Researcher: The target is a transcriptional regulator from Austwickia, possibly a single domain of it, and the binder is a nanobody.

Target sequence: MEEFNKLIHSPIRLKILALLAGTNQTTHAHLQEVLGISPQHLSKQLKLLSDKGLIVTFKARKEGGSETVVFATPRGLSEFKKHRATLLHILNSLDKSPR

Starting nanobody: EVQLLESGGGLVQAGDSLRLSCAASGRITDNWTLGWFRQAPGKEREFVAAIILIIDYTYYADSVKGRFTISRDNAKNTVYLQMNSLKPEDTAIYYCAAIRLGFRTDVDDPGAVDYWGQGTQVTVSS

The predicted pose of the binder on its target:
């Protein structure tokens, strides 16, 4: 059985990576809005992902200020896709193994 | 240990183009940002351009946007700054910079730079 990715299999971290798999980039502010969590909570989740090399974050200047930009790394997208495949395999096995 | 070596500086006239090169050696991997800062006489070093290697993302100061282009040669750990439509106010010492990309790194802050090159002079005459 494929190893289950416990870092990615979290309500918040799974949503972060799923969003990035679809959009490639986002901002800290946008994630706060979509996830409905405090800035401190979001920063903690992003740091966990960043420490494992699944995302990068940096400050970028724009007119009127700066923003924190969030990107998935190639490794982050690859690990998310592997995790998604593992979840689908588990769900399909439930159909085959009633007991 | 990272070493940065700039080249390509010189004296040009307003409106000319110039291409700077920065050869990086040592432990530069995809988790680094390479970029350019500049310092005019009597001023602080200011951000010009950066490339975040792992995501191939380019970022520019407003004052050079549309005129300068940062690029890299993946095979050589070399970054370039193509400077077009040069103005006298572009006169400065241009420094190559390497920044280890951490959590929420401020890539346009000289204080975030881990390694500096020695600098190359660009002088734009009227």
């Amino acid at each position: 059985m494929e190893e289950f990715n416990k870092l990615i299999h979290s309500p918040i971290r799974l949503k972060i990576l799923a969003l990035l798999a679809g959009t490639n980039q986002t901002t800290h502010a946008h994630l706060q809005e979509v996830l409905g969590i405090s800035p401190q909570h979001l920063s903690k989740q992003l740091k966990l992902l960043s420490d494992k090399g699944l995302i990068v974050t940096f400050k970028a200047r724009k007119e009127g200020g700066s923003e924190t930009v969030v990107f998935a790394t190639p490794r982050g997208l690859s690990e998310f896709k592997k995790h998604r495949a593992t979840l689908l395999h588990i769900l399909n096995s439930l159909d085959k193994s009633p007991r | 240990e990272v070493q940065l070596l700039e080249s390509g500086g010189g004296l040009v006239q307003a409106g000319d183009s110039l291409r700077l090169s920065c050869a990086a050696s040592g432990r530069i991997t995809d988790n680094w940002t390479l970029g350019w800062f500049r310092q005019a006489p009597g001023k602080e070093r200011e951000f010009v351009a950066a490339i975040i290697l792992i995501i191939d993302y380019t970022y520019y100061a407003d004052s050079v946007k549309g005129r300068f282009t940062i690029s890299r040669d993946n095979a050589k750990n070399t970054v370039y700054l193509q400077m077009n439509s040069l103005k006298p106010e572009d006169t400065a010492i241009y420094y190559c910079a390497a920044i280890r990309l951490g959590f929420r790194t401020d890539v346009d802050d000289p204080g975030a730079v881990d390694y500096w090159g020695q600098g190359t002079q660009v002088t734009v005459s009227s």

Where is the site?

Modeller: It centres on a target strand running from Val56 to Arg61, with Phe71 nearby and a helix carrying Ser43, Leu46, Lys47 and Ser50. The nanobody's CDR3 pairs backbone to backbone with that strand, while CDR2 covers the target's Val56, Phe58 and Phe71. Numbering is sequential along each chain, not an antibody scheme. Every structure and binding outcome here is computed, not measured.

Researcher: Can the R104M variant out-bind the starting nanobody?

Modeller: Yes, it is predicted to. The binder's Arg104, in CDR3, hydrogen-bonds to target His28 and Ser43. Methionine gives up those bonds and rests against Ser43, Lys59 and Thr68, keeping the backbone bonds to Thr57. An uncharged, flexible chain may sit more comfortably beside the positive Lys59. This becomes the parent sequence, the basis for the next step.

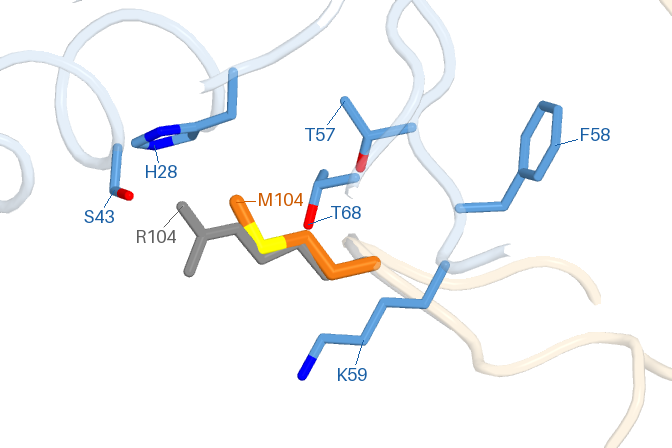
R104M near target His28, Ser43, Lys59 and Thr68, with the old side chain gray, the new one orange and target residues blue. Dashes in these pictures mark polar contacts in a single prediction; only those that persist from model to model count as bonds in the text.

Researcher: True or false: T105E would cost some binding.

Modeller: False; predicted binding is retained. Either residue at this CDR3 position bonds to target Lys59 through its backbone, which may explain the tolerance, although several binder contacts with target Val56 disappear. The parent sequence stays.

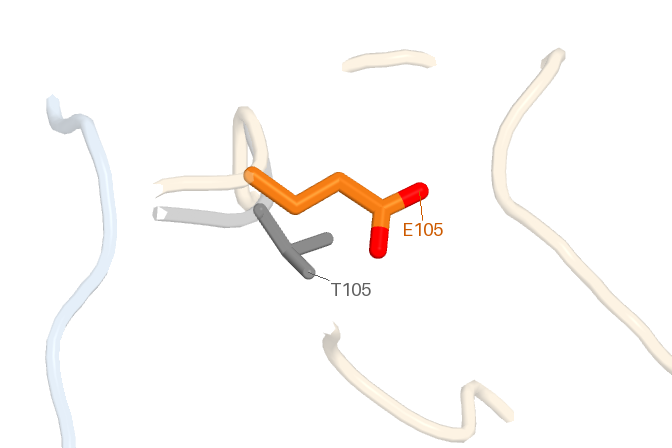
T105E, with no target residue close enough to draw.

Researcher: Does binding get worse or better with F103I?

Modeller: Far worse, by prediction. The binder's Phe103, in CDR3, lies against Leu46, Lys47 and Ser50 of the target helix, and the variant has no reliable placement. A shorter, branched side chain probably cannot replace that broad ring.

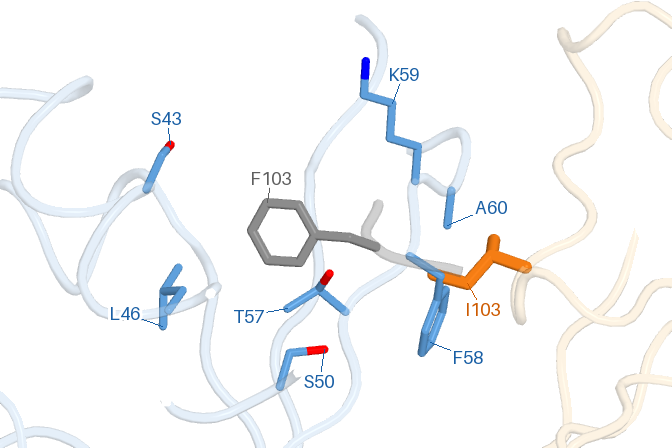
F103I laid onto the earlier pose, near target Leu46, Ser50 and Thr57.

Researcher: If the parent sequence acquires I52G, G102K and D108L, which way does binding move?

Modeller: Sharply downward, as computed. Beforehand, binder Ile52 in CDR2 contacts target Phe58, while in CDR3 Gly102 grazes target Thr57 and Asp108 bonds to the target's Arg61 backbone. No dependable complex emerges afterwards, and the blame cannot be assigned to one substitution.

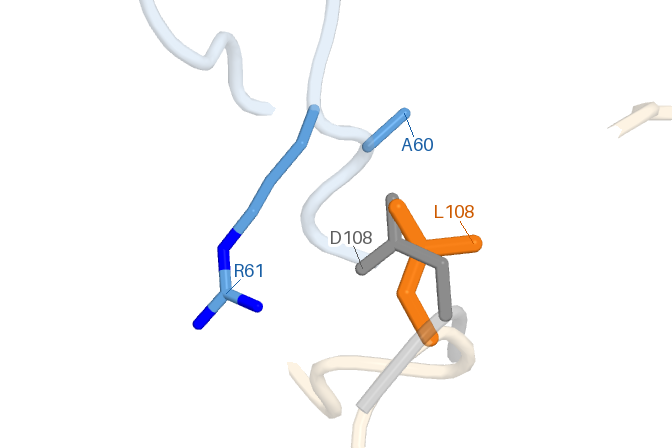
D108L beside target Ala60 and Arg61.

Researcher: Are Y57F, F103Y and D108S together likely to strengthen binding?

Modeller: No, they are predicted to weaken it. Binder Phe57 in CDR2 still covers target Phe58 and Phe71, and Tyr103 adds a hydrogen bond to the target's Ser43 backbone. However, Ser108 loses the aspartate's bond to target Arg61, and binder Val107 leaves Phe58. Those losses may outweigh the new bond.

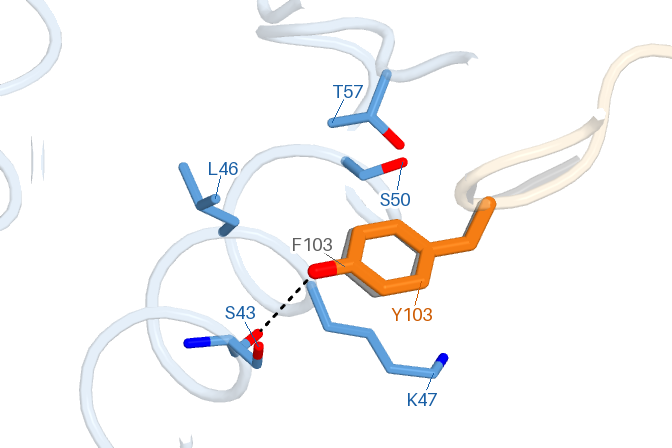
F103Y among target Ser43, Leu46, Lys47, Ser50 and Thr57.

Researcher: How does binding shift, if at all, with D106P?

Modeller: It shifts upward in the prediction. Binder Asp106 leans on target Lys59, whereas proline hardly reaches it, so contacts do not explain the gain. Proline restricts the backbone and may steady CDR3 in a suitable shape. D106P joins the parent sequence.

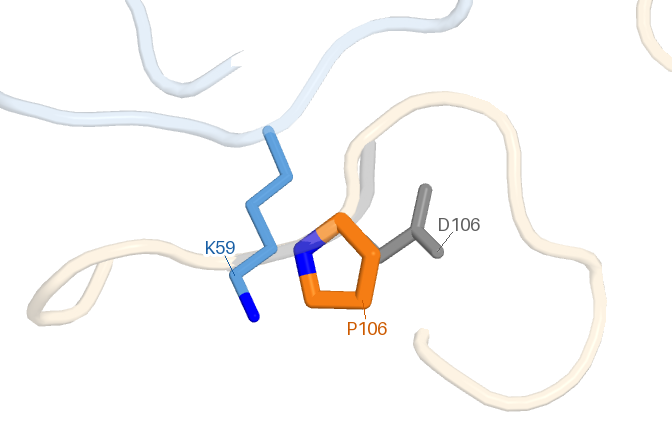
D106P beside target Lys59.

Researcher: Can V107I out-bind this parent sequence?

Modeller: No, it is a predicted tie. At this CDR3 position, both residues touch target Phe58 and form a backbone bond with Lys59. The extra carbon appears to add little, and valine stays.

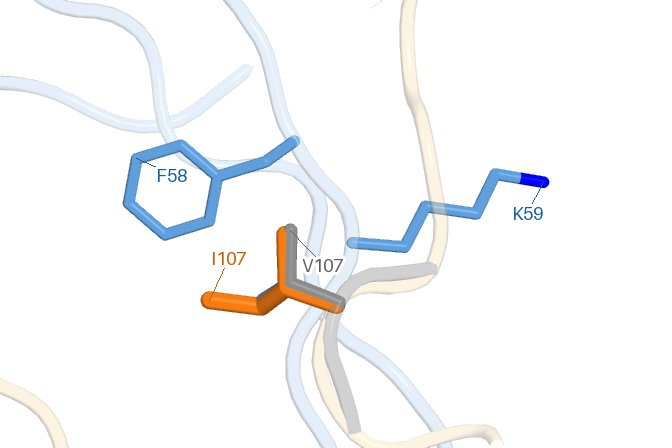
V107I beside target Phe58 and Lys59.

Researcher: True or false: combining G102Q, T105L and D108Y would cost binding.

Modeller: False; it gains predicted binding. Binder Gln102, like glycine, only skims target Thr57. Leu105 adds contact with target Phe58 and a backbone bond to Thr57. Tyr108 trades the hydrogen bond to target Arg61 for packing along Lys59, Ala60 and Arg61, where the long side chains offer a ring some hydrocarbon surface. Binder Val107 loosens its hold on the strand. Broader packing may explain the gain, though no substitution is isolated. All three are carried forward.

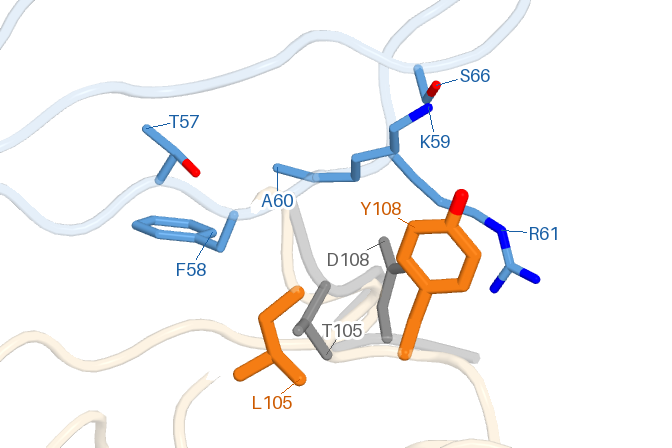
D108Y and T105L along target Thr57 to Arg61.

Researcher: Is binding worse or better with Y108R?

Modeller: Much worse, the prediction suggests. The tyrosine fits along target Lys59, Ala60 and Arg61, but with arginine no trustworthy arrangement is found. Placing a positive charge beside two others plausibly causes repulsion.

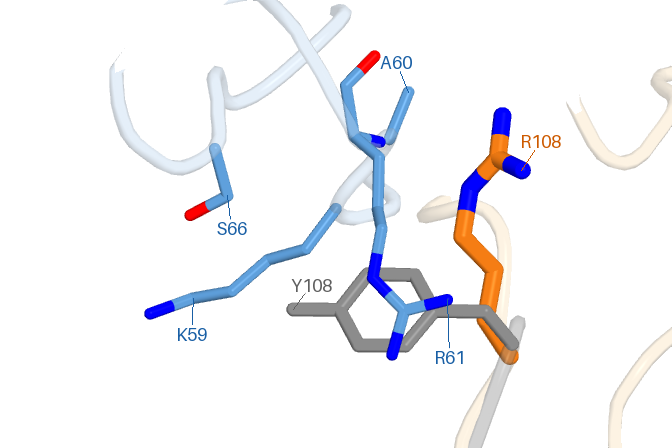
Y108R laid onto the earlier pose, near target Lys59, Ala60 and Arg61.

Researcher: Suppose the parent sequence takes I55K, Y59F and L105F. Where does binding go?

Modeller: Steeply downward, as modelled. In CDR2, binder Lys55 hydrogen-bonds to target Asn24 but abandons isoleucine's contacts with Val56 and Thr73. Binder Phe59, lacking the hydroxyl, loses the bond to the target's Arg61 backbone. Phe105 loses leucine's links to target Thr57 and Phe58. Any of these could contribute.

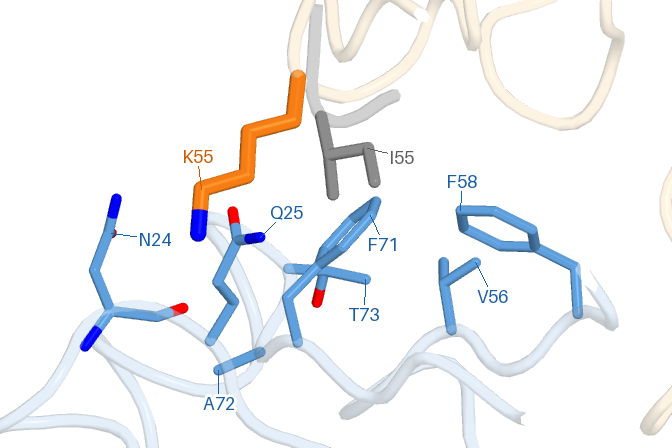
I55K near target Asn24, Val56, Phe71 and Thr73.

Researcher: Is L105I likely to strengthen binding?

Modeller: No, it is predicted to be neutral. Isoleucine keeps the backbone bonds to target Thr57 and Lys59 and the contact with Phe58, so either shape seems to fit. Leucine remains.

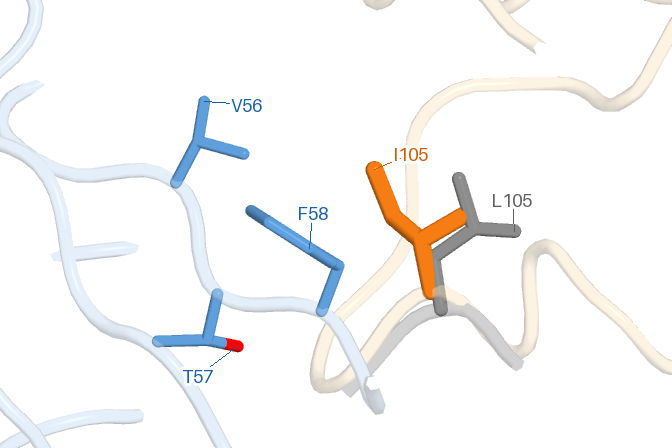
L105I beside target Val56, Thr57 and Phe58.

Researcher: Does binding shift with F103L?

Modeller: It shifts far downward in the prediction. Leucine still reaches target Leu46, Lys47 and Thr57 but loses Ser50. Being hydrophobic seems insufficient here without the ring's size and flat face.

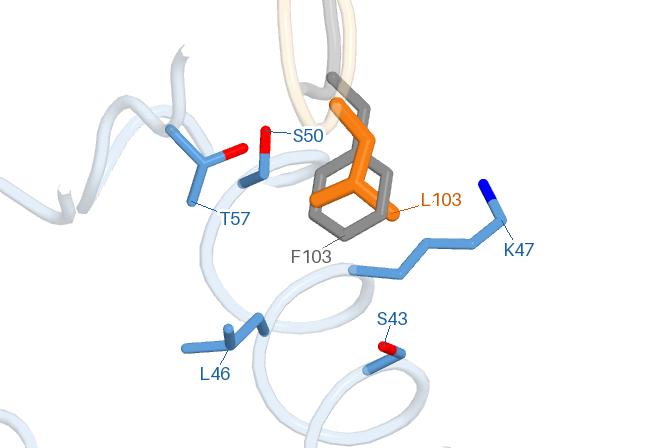
F103L near target Leu46, Lys47, Ser50 and Thr57.

Researcher: Can a variant with Y57F, F103K and V107Y out-bind the parent sequence?

Modeller: No, it is predicted to fall far short. In the parent sequence, Tyr57 covers target Phe58 and Phe71, Phe103 meets the helix, and Val107 brushes the strand. The variant cannot be placed with confidence. Swapping a ring for a positive charge near target Lys47 is a plausible cause, but this step does not isolate it.

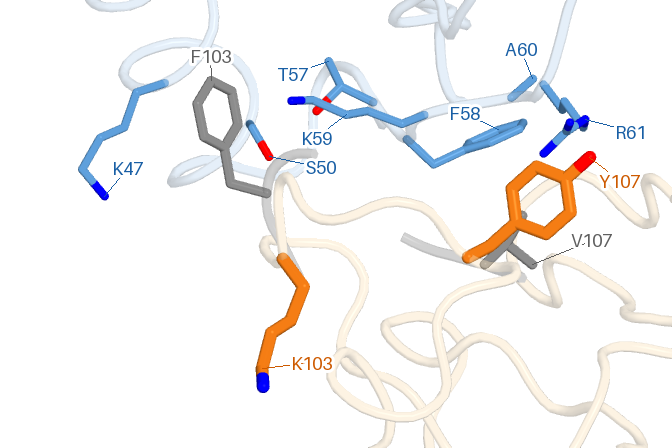
F103K and V107Y near target Lys47, Ser50, Phe58 and Lys59.

Researcher: True or false: F103I would cost binding in the present parent sequence.

Modeller: True, much of the predicted binding is lost. Of the ring's contacts with target Leu46, Lys47, Ser50 and Thr57, isoleucine keeps only Lys47. Binder Met104 also leaves target Thr68. The intervening gains apparently do not make the ring dispensable.

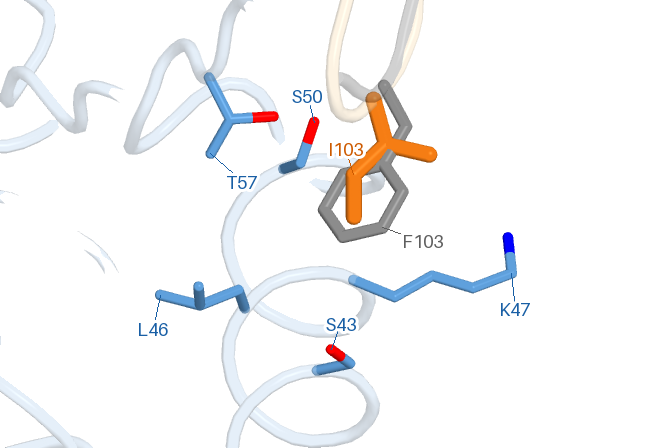
F103I near target Leu46, Lys47, Ser50 and Thr57.

Researcher: Does I52P make binding worse or better?

Modeller: Far worse is the expectation. Binder Ile52 sits on target Phe58, while proline meets Phe71 in a shifted pose. Binder Met104 and Leu105 lose their backbone pairing with target Thr57, suggesting that a CDR2 change can unsettle CDR3.

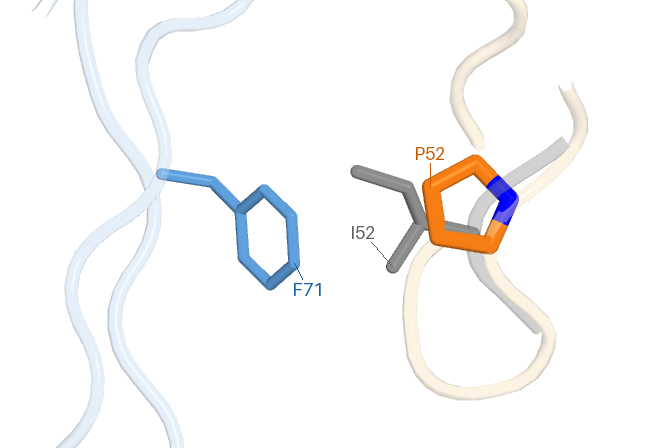
I52P near target Phe71, with the old binder laid onto the new pose.

Researcher: If the parent sequence acquires I55S, L101F and M104I, which direction does binding take?

Modeller: Far downward, by prediction. Binder Ile55 normally covers target Val56, Phe71 and Thr73, Leu101 in CDR3 also meets Val56, and Met104 lies against target Lys59 and Thr68. The variant yields no credible complex, so its contacts are unknown. A smaller polar residue, a bulkier ring and a branch close to the backbone could each disturb the fit.

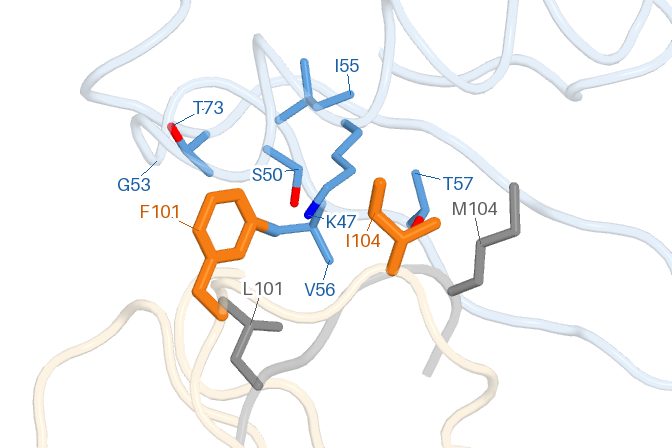
M104I and L101F near target Lys47, Ser50, Val56 and Thr57.

Researcher: Is Y57M likely to strengthen binding?

Modeller: No, it is expected to weaken it. Methionine touches target Phe58 and Phe71 just as tyrosine does, so the contacts alone give no explanation. An aromatic side chain may fit those rings better.

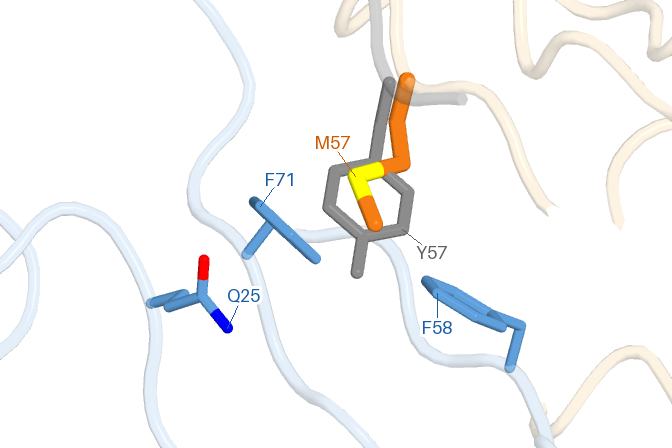
Y57M near target Gln25, Phe58 and Phe71.

Researcher: How does binding shift, if at all, with V107Y alone?

Modeller: Modelled binding shifts downward. Tyrosine presses against target Phe58, which valine only brushes, but binder Leu105 loses its own contact with Phe58 and its backbone bond to target Thr57. The larger residue may gain its place at its neighbour's expense.

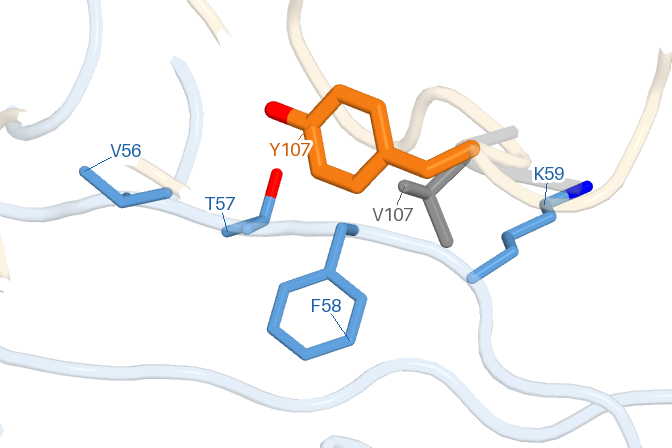
V107Y near target Thr57, Phe58 and Lys59.

Researcher: Can the Y57R variant out-bind the parent sequence?

Modeller: No, it falls short in the prediction. Arginine gains a hydrogen bond to target Gln25 and still meets Phe71, but loses the tyrosine's contact with Phe58. The polar bond apparently does not make up for removing a ring from this aromatic patch.

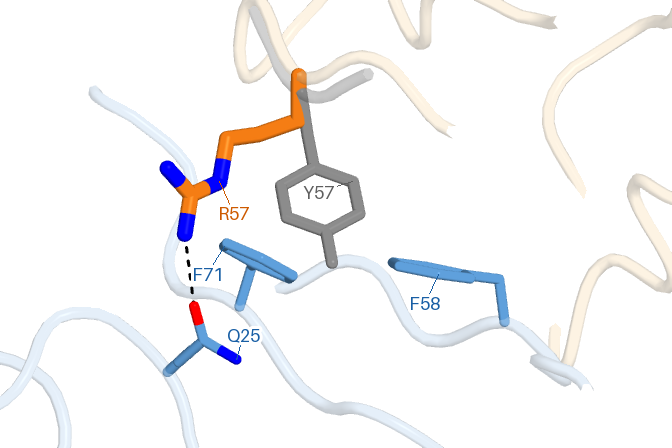
Y57R near target Gln25, Phe58 and Phe71.

Researcher: Which design is best overall?

Modeller: The one carrying R104M, G102Q, T105L, D106P and D108Y. It is predicted to bind far better than the starting nanobody, with a confidently modelled interface.

Final nanobody: EVQLLESGGGLVQAGDSLRLSCAASGRITDNWTLGWFRQAPGKEREFVAAIILIIDYTYYADSVKGRFTISRDNAKNTVYLQMNSLKPEDTAIYYCAAIRLQFMLPVYDPGAVDYWGQGTQVTVSS

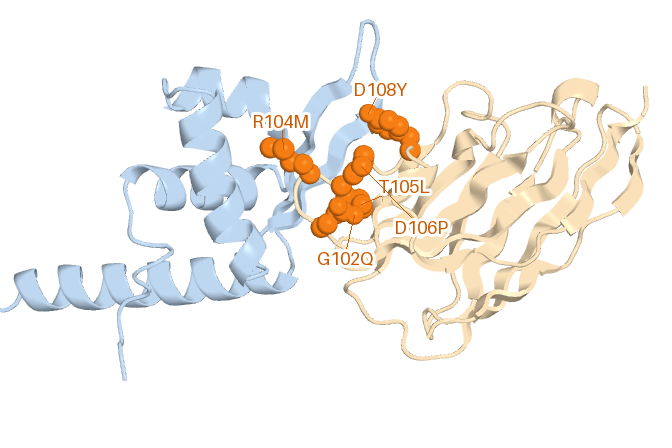
The whole final complex, with the target pale blue, the binder pale orange and the side chains that differ from the start as orange spheres.

Researcher: What does this target want from a binder?

Modeller: The predictions favor a CDR3 whose backbone at positions 104 and 105 pairs with target Thr57 and Lys59, with phenylalanine at 103 against the helix. Around that core, they favor a flexible, uncharged methionine at 104 and proline at 106. Leucine and isoleucine serve about equally at 105, as do valine and isoleucine at 107. Binder Tyr108 covers target Lys59 to Arg61, though its gain comes jointly with Gln102 and Leu105.

In CDR2, they favor keeping hydrophobic Ile52 and Ile55 and aromatic Tyr57 over the target's Val56, Phe58 and Phe71, with binder Tyr59 bonding to the target's Arg61 backbone. The evidence for binder positions 55 and 59 comes only from combined substitutions.

They disfavor aliphatic replacements for binder Phe103, arginine at 108, proline at 52, a bulky tyrosine at 107 and loss of the ring at 57. Across these predictions, close packing and intact strand pairing appear to matter more than an added side-chain hydrogen bond.